# A minibinder interface on 7,8-dihydroneopterin aldolase

The binder covered a patch of 7,8-dihydroneopterin aldolase from Sphingobacteriaceae where a short helix, bearing acidic and aliphatic side chains, lay beside strands and a proline-rich loop.

Target sequence: MIKVALHEVKFFAYHGFYPEEQILGNQFLVDAEVGFRSESIGDDEIANTVNYEKLHSILADEMKKPRKLLETLVQEMIVKIRSEFRFLETVKVGIKKLNPPLPGEVKYSLVEITWIKEV

Starting minibinder, 74 residues: MSLSKAAQEILEIIAALGEEVRRDPSLIPNIEEIMREEIRRYPRENPEAEYLSGAEMRVIRAAIRELLDYAENQ

Co-folded model of the target and the binder:
Amino acid sequence: MIKVALHEVKFFAYHGFYPEEQILGNQFLVDAEVGFRSESIGDDEIANTVNYEKLHSILADEMKKPRKLLETLVQEMIVKIRSEFRFLETVKVGIKKLNPPLPGEVKYSLVEITWIKEV
Amino acid sequence: MSLSKAAQEILEIIAALGEEVRRDPSLIPNIEEIMREEIRRYPRENPEAEYLSGAEMRVIRAAIRELLDYAENQ
Repeated sequence: MIKVALHEVKFFAYHGFYPEEQILGNQFLVDAEVGFRSESIGDDEIANTVNYEKLHSILADEMKKPRKLLETLVQEMIVKIRSEFRFLETVKVGIKKLNPPLPGEVKYSLVEITWIKEV
Repeated sequence: MSLSKAAQEILEIIAALGEEVRRDPSLIPNIEEIMREEIRRYPRENPEAEYLSGAEMRVIRAAIRELLDYAENQ
């Protein structure tokens, strides 16, 4: 199984449950990993693999739509990635919110969802 | 703490809005939306503001929360 990924993609966005987060915005790091079968790669064609630029554009487009819950955001990213690359067998998306509004100093919080194709 | 220009200007916006709300309580029902418009506009005009330090972000969020709390208790 082949895995293609973008890691620690940085965004400034207005996702958050609390109004002060929605007003000020926050830094986020997005990880996206997709898995698929190798039988389609023999032709050295970009159509037979995951296009990094298209994967990135999906992440960027969804990050422009403020959400209160990061779980909603991650779920929508997975839906859009699956729709774009229908041959995928796995999709994992994780979003780190840097400097979350918690007591003390917390470097980030993480929400991560994994989709696995049913057998 | 040494605040960046961006952090200082955002804090000044919040302080000015706080003064306005105290002078004109009719702004209270809309203060959250007013803050969204004023504060969100700043990063679009000053891209460097998107790189506020964690410490600066905590100070600014606290100032926003303080104004929101004031408005909610009126």

Binding was never measured, and all structures and outcomes were computed predictions. Each mutant was made from the best design so far, the template, and compared with it. Replacements were always in the binder and were carried forward only where stated.

## 1. Positions 65 and 68

The first mutant changed arginine 65 to tyrosine and leucine 68 to tryptophan. Arg65 had formed a salt bridge with target Glu20, while Leu68 had only grazed the target helix. Predicted binding went sharply downward. No reliable pose emerged, perhaps because a charge pair was lost as bulky rings were added.

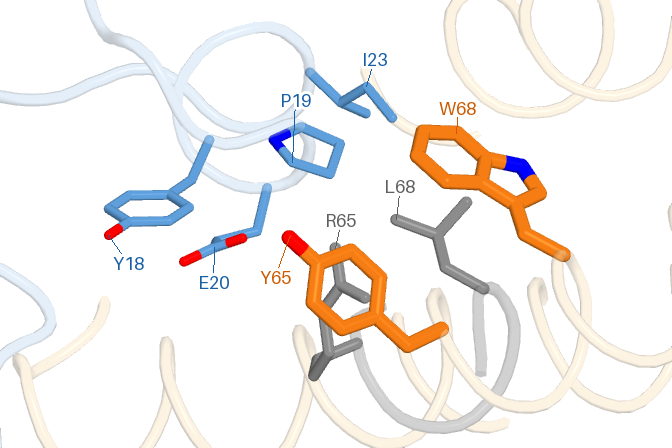
Leucine 68 to tryptophan and arginine 65 to tyrosine near target Pro19, Glu20 and Ile23, with old side chains gray, new ones orange and target residues blue. Only one of the repeated predictions is pictured each time, with dashes for its possible hydrogen bonds; the text counts only contacts that most of the models share.

## 2. Positions 35 and 50

Methionine 35 to valine and glutamate 50 to isoleucine altered residues resting on target Ile23 and Phe12, respectively. The pair rendered the binder less potent in the model. Val35 still reached Ile23, but Ile50 held no steady contact, suggesting that hydrophobicity alone did not secure Phe12.

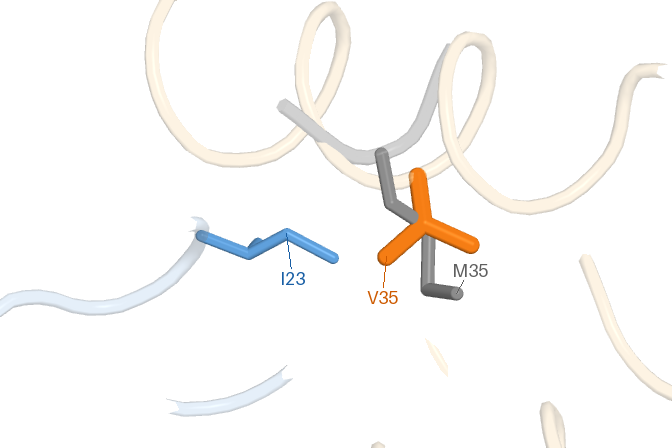
Methionine 35 to valine beside target Ile23.

## 3. Positions 39 and 50

Isoleucine 39 to leucine accompanied glutamate 50 to methionine. Ile39 had lain against target Ile23 and Leu24, and Glu50 against target Phe12. These replacements were expected to weaken binding. Met50 retained its partner while Leu39 scarcely reached either of its own, so side-chain branching may have mattered.

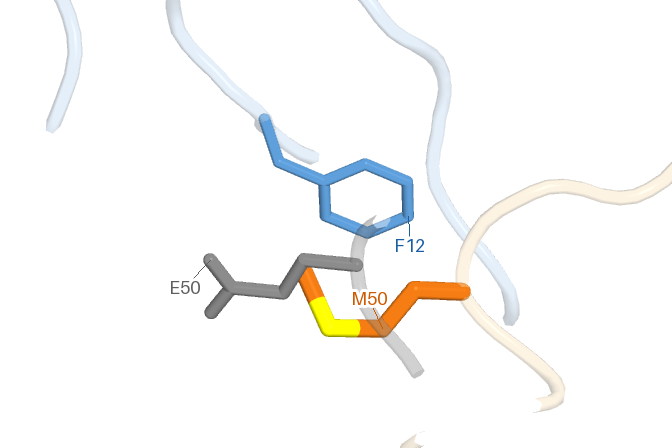
Glutamate 50 to methionine beside target Phe12.

## 4. Positions 36 and 61

This mutant changed arginine 36 to valine and arginine 61 to serine. Arg36 had hydrogen-bonded to target Gln22; Arg61 had touched target Glu20 and Pro101 and bonded to the Asn99 backbone. In short, little change in binding was predicted. Val36 met target Ile23 and Ser61 kept only Glu20, with new contacts from binder Pro43 and Tyr51 possibly compensating.

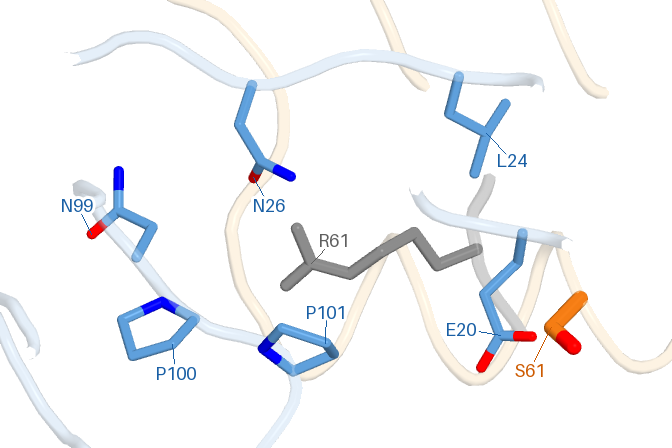
Arginine 61 to serine near target Glu20, Asn99 and Pro101.

## 5. Positions 35 and 40

Methionine 35 to tryptophan was paired with arginine 40 to valine. Met35 had touched target Ile23, while Arg40 had lain against target Tyr14 and hydrogen-bonded to the Gln22 backbone. With both installed, the mutant was predicted to be a far inferior binder. It could not be placed reliably, and either indole crowding or the lost hydrogen bond could have been responsible.

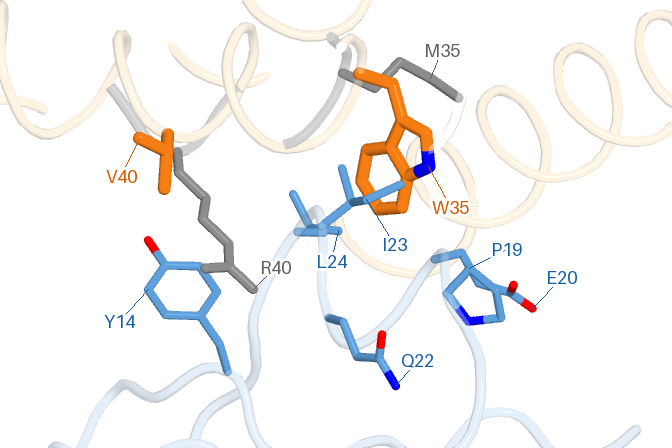
Methionine 35 to tryptophan and arginine 40 to valine, laid onto the template's pose near target Tyr14, Gln22 and Ile23.

## 6. Positions 50 and 61

Glutamate 50 to histidine and arginine 61 to leucine altered the residue on target Phe12 and the one contacting target Glu20, Pro101 and Asn99. Predicted binding went sharply upward, and this mutant became the template. His50 stayed on Phe12, while Leu61 nestled among target Glu20, Glu21, Leu24 and Pro101. Binder Arg40 gained a hydrogen bond to the target Ile23 backbone, and binder Arg58 reached target Leu102. Leucine plausibly suited the nonpolar surface between helix and loop better than a charged group, although its contribution was not isolated.

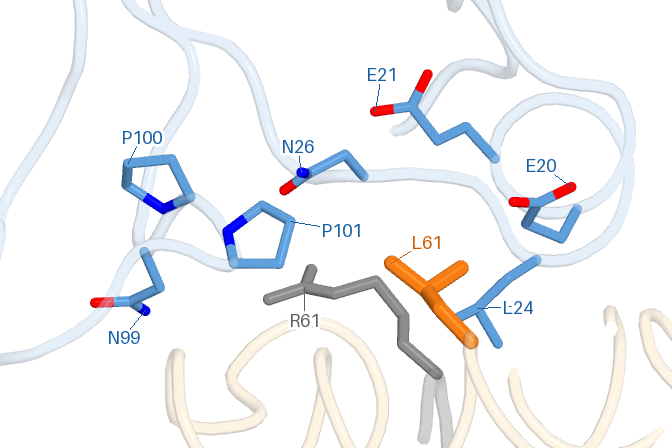
Arginine 61 to leucine among target Glu20, Glu21, Leu24 and Pro101.

## 7. Positions 40 and 51

Next came arginine 40 to glutamate and tyrosine 51 to arginine. Arg40 had engaged target Tyr14 and the Gln22 and Ile23 backbone, and Tyr51 had hydrogen-bonded to target Lys10. The pair left the binder less potent by prediction. Glu40 retained only Tyr14 and Arg51 found no steady partner. A carboxylate cannot donate hydrogen bonds to backbone carbonyls, which may explain part of the loss.

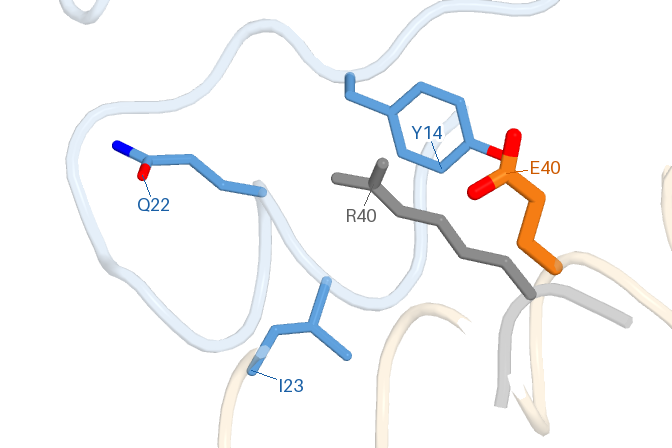
Arginine 40 to glutamate near target Tyr14, Gln22 and Ile23.

## 8. Positions 40 and 61

Arginine 40 to lysine altered the same backbone-binding residue, and leucine 61 to arginine the one spanning target Leu24 and Pro101. These replacements were expected to weaken binding greatly. Lys40 lost both hydrogen bonds, while Arg61 gave up Leu24 and formed a salt bridge with target Glu21. The new charge pair apparently could not repay those losses.

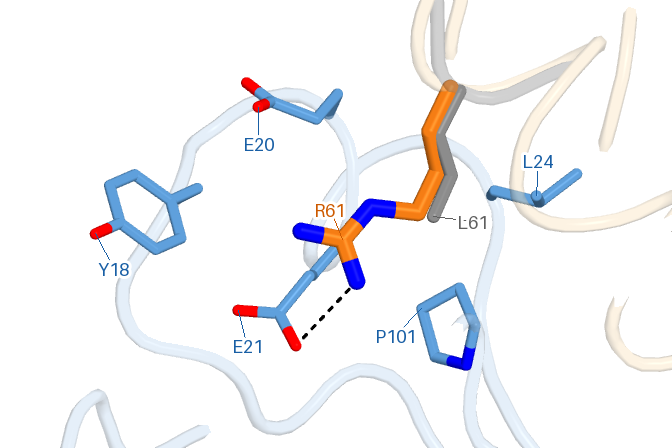
Leucine 61 to arginine near target Glu21, Leu24 and Pro101.

## 9. Positions 10 and 51

Isoleucine 10 to valine and tyrosine 51 to leucine altered the partners of target Leu24 and Lys10, respectively. In brief, predicted binding was about the same. Val10 barely reached Leu24, and Leu51 settled against target Gln27 and Leu98. Binder Arg40 lost its backbone bonds, but binder Arg44 gained one to Leu24, so gains and losses may have balanced.

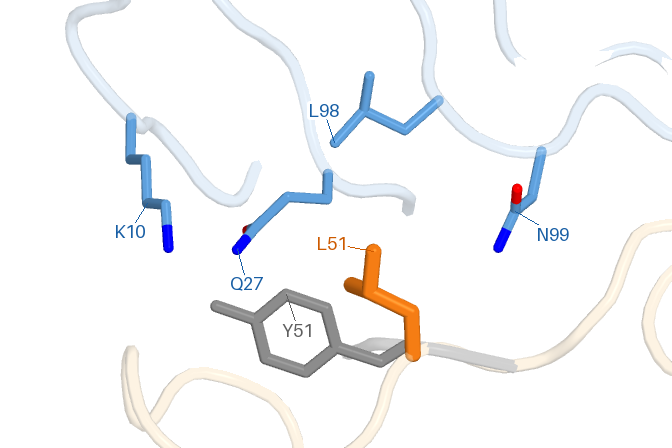
Tyrosine 51 to leucine near target Lys10, Gln27 and Leu98.

## 10. Positions 50 and 54

Histidine 50 to phenylalanine accompanied glycine 54 to isoleucine. His50 had rested on target Phe12, and Gly54 had skimmed the target loop from Asn99 to Pro101. With these installed, the mutant was modelled as a far inferior binder. Phe50 kept Phe12 and Ile54 met Asn99, but the backbone of binder Leu52 lost its hydrogen bond to Asn99. Added bulk may have held the loop away.

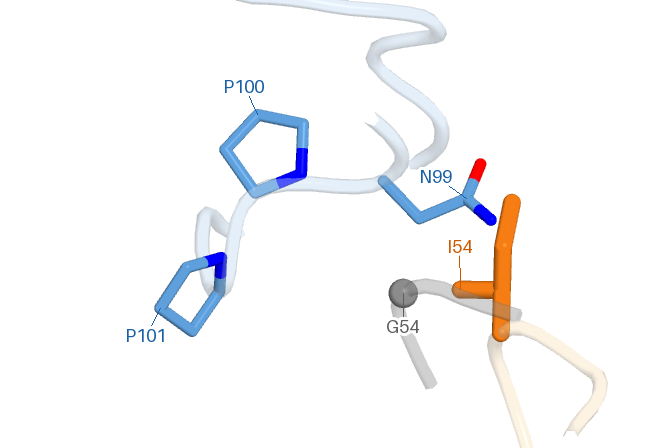
Glycine 54 to isoleucine beside target Asn99, Pro100 and Pro101.

## 11. Positions 36 and 40

This mutant changed arginine 36 to tyrosine and arginine 40 to valine. In this template Arg36 had touched target Ile23, while Arg40 had held target Tyr14 and the helix backbone. The computed direction of binding was steeply downward. No dependable pose was found, as with the earlier Val40 mutant, implicating that replacement without isolating it.

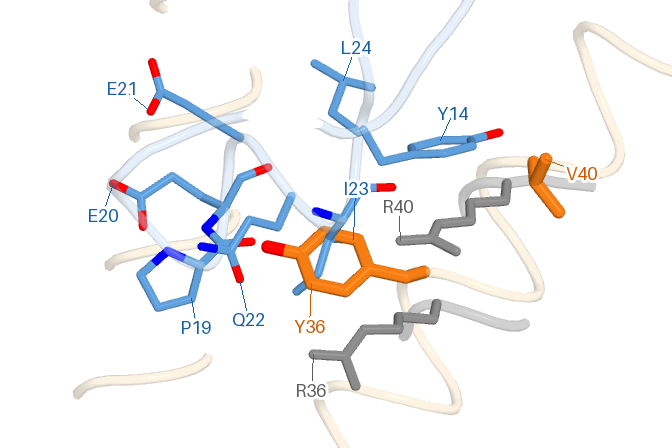
Arginine 36 to tyrosine and arginine 40 to valine, laid onto the template's pose near target Tyr14, Gln22 and Ile23.

## 12. Positions 43 and 51

Proline 43 to phenylalanine was combined with tyrosine 51 to asparagine. Pro43 had brushed target Phe12, and Tyr51 had bonded to target Lys10. The pair left the binder about equally potent in the model. Phe43 contacted target Phe12 and Leu24, and Asn51 hydrogen-bonded to target Gln27. Loss of the backbone bonds made by binder Arg40 perhaps offset these gains.

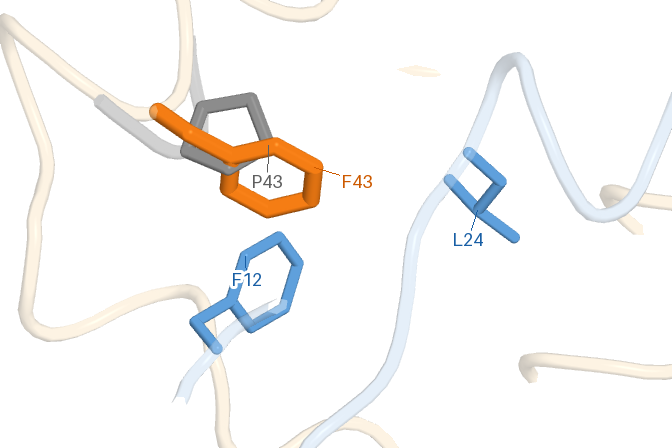
Proline 43 to phenylalanine beside target Phe12 and Leu24.

## 13. Positions 35 and 39

Methionine 35 to tyrosine and isoleucine 39 to valine altered neighbours that both lay against target Ile23. They were expected to weaken binding severely. The complex could not be modelled with confidence; enlarging one side chain while shortening the other may have spoiled the fit around Ile23.

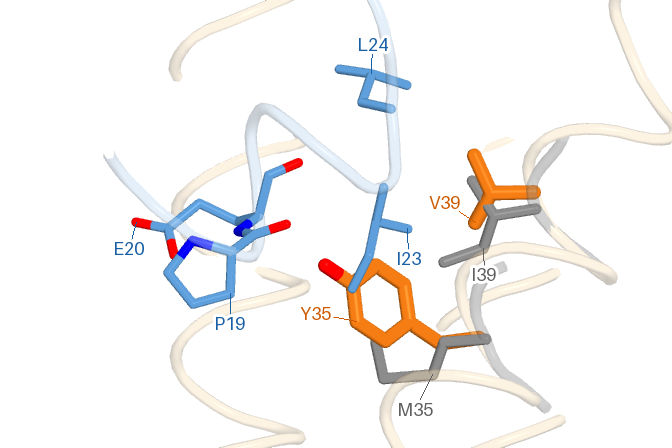
Methionine 35 to tyrosine and isoleucine 39 to valine, laid onto the template's pose near target Ile23 and Leu24.

## 14. Positions 50 and 61

Histidine 50 to proline and leucine 61 to arginine changed the residues on target Phe12 and between target Leu24 and Pro101. Put briefly, much worse binding was predicted. Pro50 made no lasting contact, and Arg61 again exchanged Leu24 for a salt bridge with target Glu21. Lost nonpolar packing probably contributed, and proline may also have disturbed the binder's third helix.

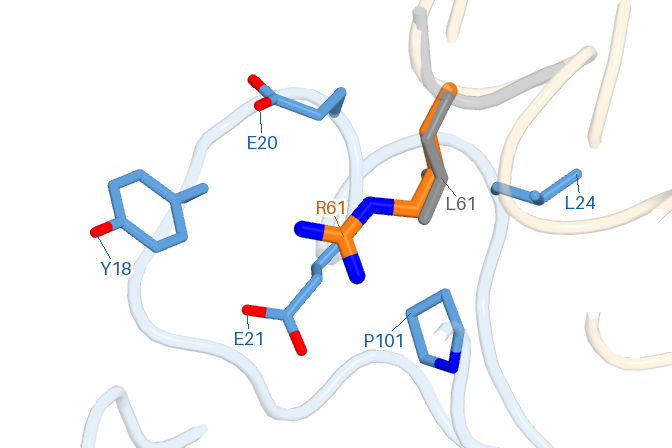
Leucine 61 to arginine near target Glu20, Glu21 and Leu24.

## 15. Positions 51 and 57

Tyrosine 51 to asparagine and methionine 57 to lysine altered the partners of target Lys10 and Leu24, respectively. With both installed, the mutant was predicted to be a superior binder and became the template. Asn51 only grazed the target, whereas Lys57 hydrogen-bonded to target Asn26 and the backbone of Leu98 and Asn99. An ammonium group suits such clustered oxygen atoms. Lysine seemed the likelier contributor, since Asn51 had appeared in a neutral mutant, but neither was tested alone.

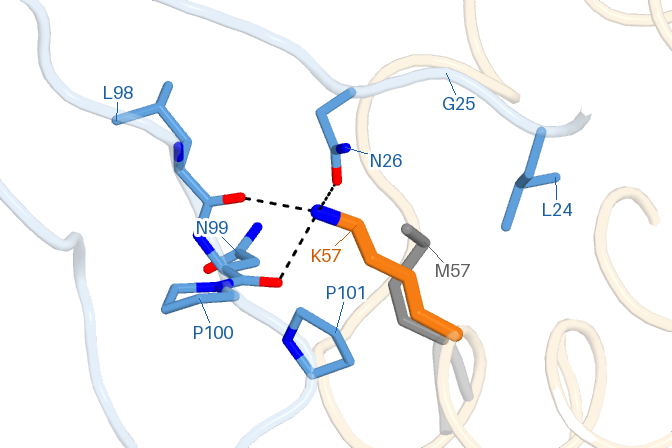
Methionine 57 to lysine near target Asn26, Leu98 and Asn99.

## 16. Positions 10 and 61

Isoleucine 10 to proline and leucine 61 to phenylalanine changed residues that both touched target Leu24. Modelled binding moved far downward. Both still reached Leu24, and although binder Arg65 no longer lay against target Glu20, the contacts explained little. Proline may have strained the binder's first helix, or phenylalanine may have been too large.

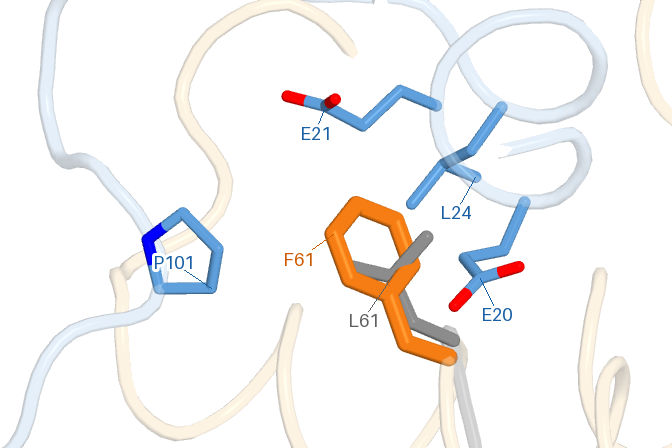
Leucine 61 to phenylalanine among target Glu20, Glu21, Leu24 and Pro101.

## 17. Positions 50 and 57

Histidine 50 to tyrosine accompanied lysine 57 to glutamine. His50 had touched target Phe12, and Lys57 had bonded to target Asn26, Leu98 and Asn99. The pair made the binder less potent by prediction. Tyr50 added target Gln27, while Gln57 touched target Leu24 but lost the Leu98 bond. A neutral amide may have served the oxygen cluster less well.

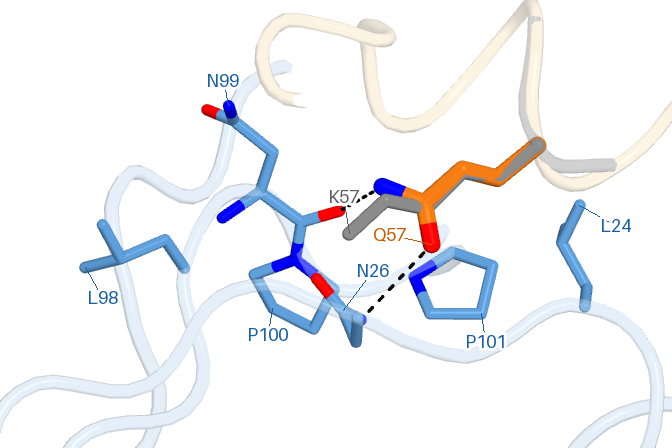
Lysine 57 to glutamine near target Asn26, Leu98 and Asn99.

## 18. Positions 40 and 64

This mutant changed arginine 40 to lysine and isoleucine 64 to histidine. Arg40 had engaged target Tyr14 and Gln22, and Ile64 had covered target Glu20 and Ile23. The replacements were expected to weaken binding greatly. Lys40 retained only Tyr14 and His64 only Ile23. Further losses at binder Met35, Leu52 and Arg65 suggested a general loosening.

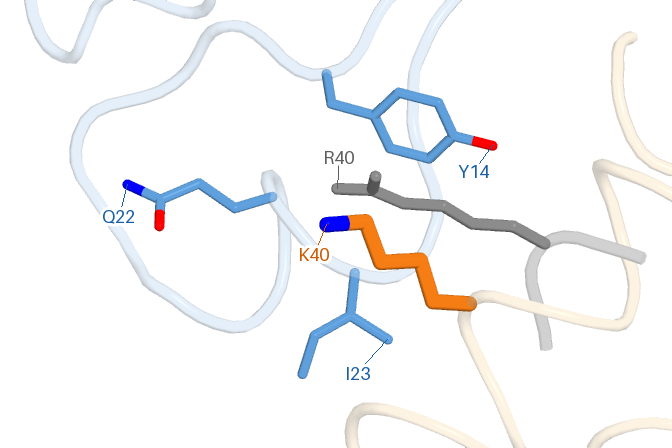
Arginine 40 to lysine near target Tyr14, Gln22 and Ile23.

## 19. Positions 40 and 54

Arginine 40 to glutamate and glycine 54 to valine altered the partner of target Tyr14 and Gln22 and the residue skimming the proline-rich loop. In short, the prediction was much worse binding. Glu40 lost the Gln22 bond, and Val54 met target Asn99 while binder Leu52 lost its bond there. The resemblance to the Ile54 mutant again suggested crowding.

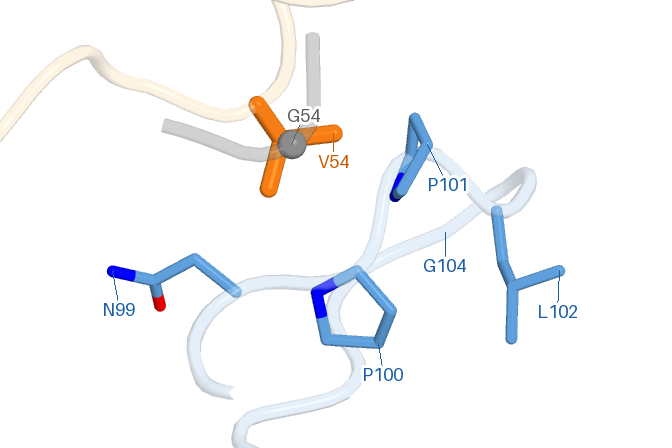
Glycine 54 to valine beside target Asn99, Pro100 and Pro101.

## What the predictions favored

The best design was mutant 15, which carried His50, Asn51, Lys57 and Leu61. It had a confidently modelled interface and was predicted to bind far better than the starting design.

Final sequence: MSLSKAAQEILEIIAALGEEVRRDPSLIPNIEEIMREEIRRYPRENPEAHNLSGAEKRVILAAIRELLDYAENQ

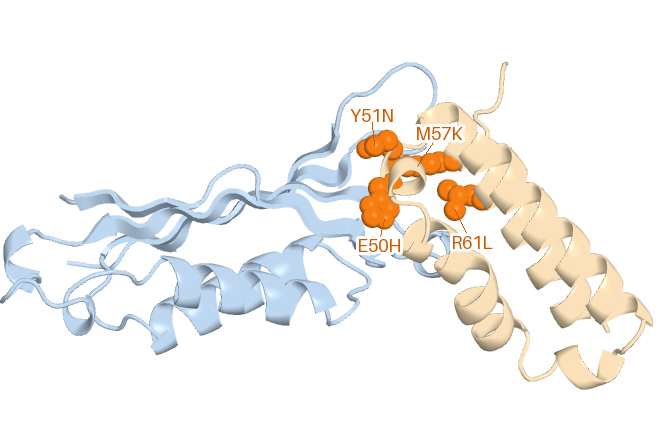
The final complex, with the target pale blue, the binder pale orange and side chains differing from the start as orange spheres.

The predictions favored an aliphatic cover for target Ile23 and Leu24, supplied by binder Ile10, Met35, Ile39, Ile60 and Ile64, with Leu61 bridging to target Pro101. Around it, they favored long donors reaching the target backbone: Arg40 at target Gln22, Lys57 at target Leu98 and Asn99, and the unvaried Arg58 at target Leu102. Binder His50 covered target Phe12, binder Arg65 paired with target Glu20, and binder position 51 appeared comparatively tolerant.

Because replacements came in pairs, individual effects remained inferences. The predictions nevertheless argued against replacing binder Arg40, putting branched side chains at Gly54, restoring arginine at 61, placing large aromatics at 35, or introducing proline at helical positions 10 and 50.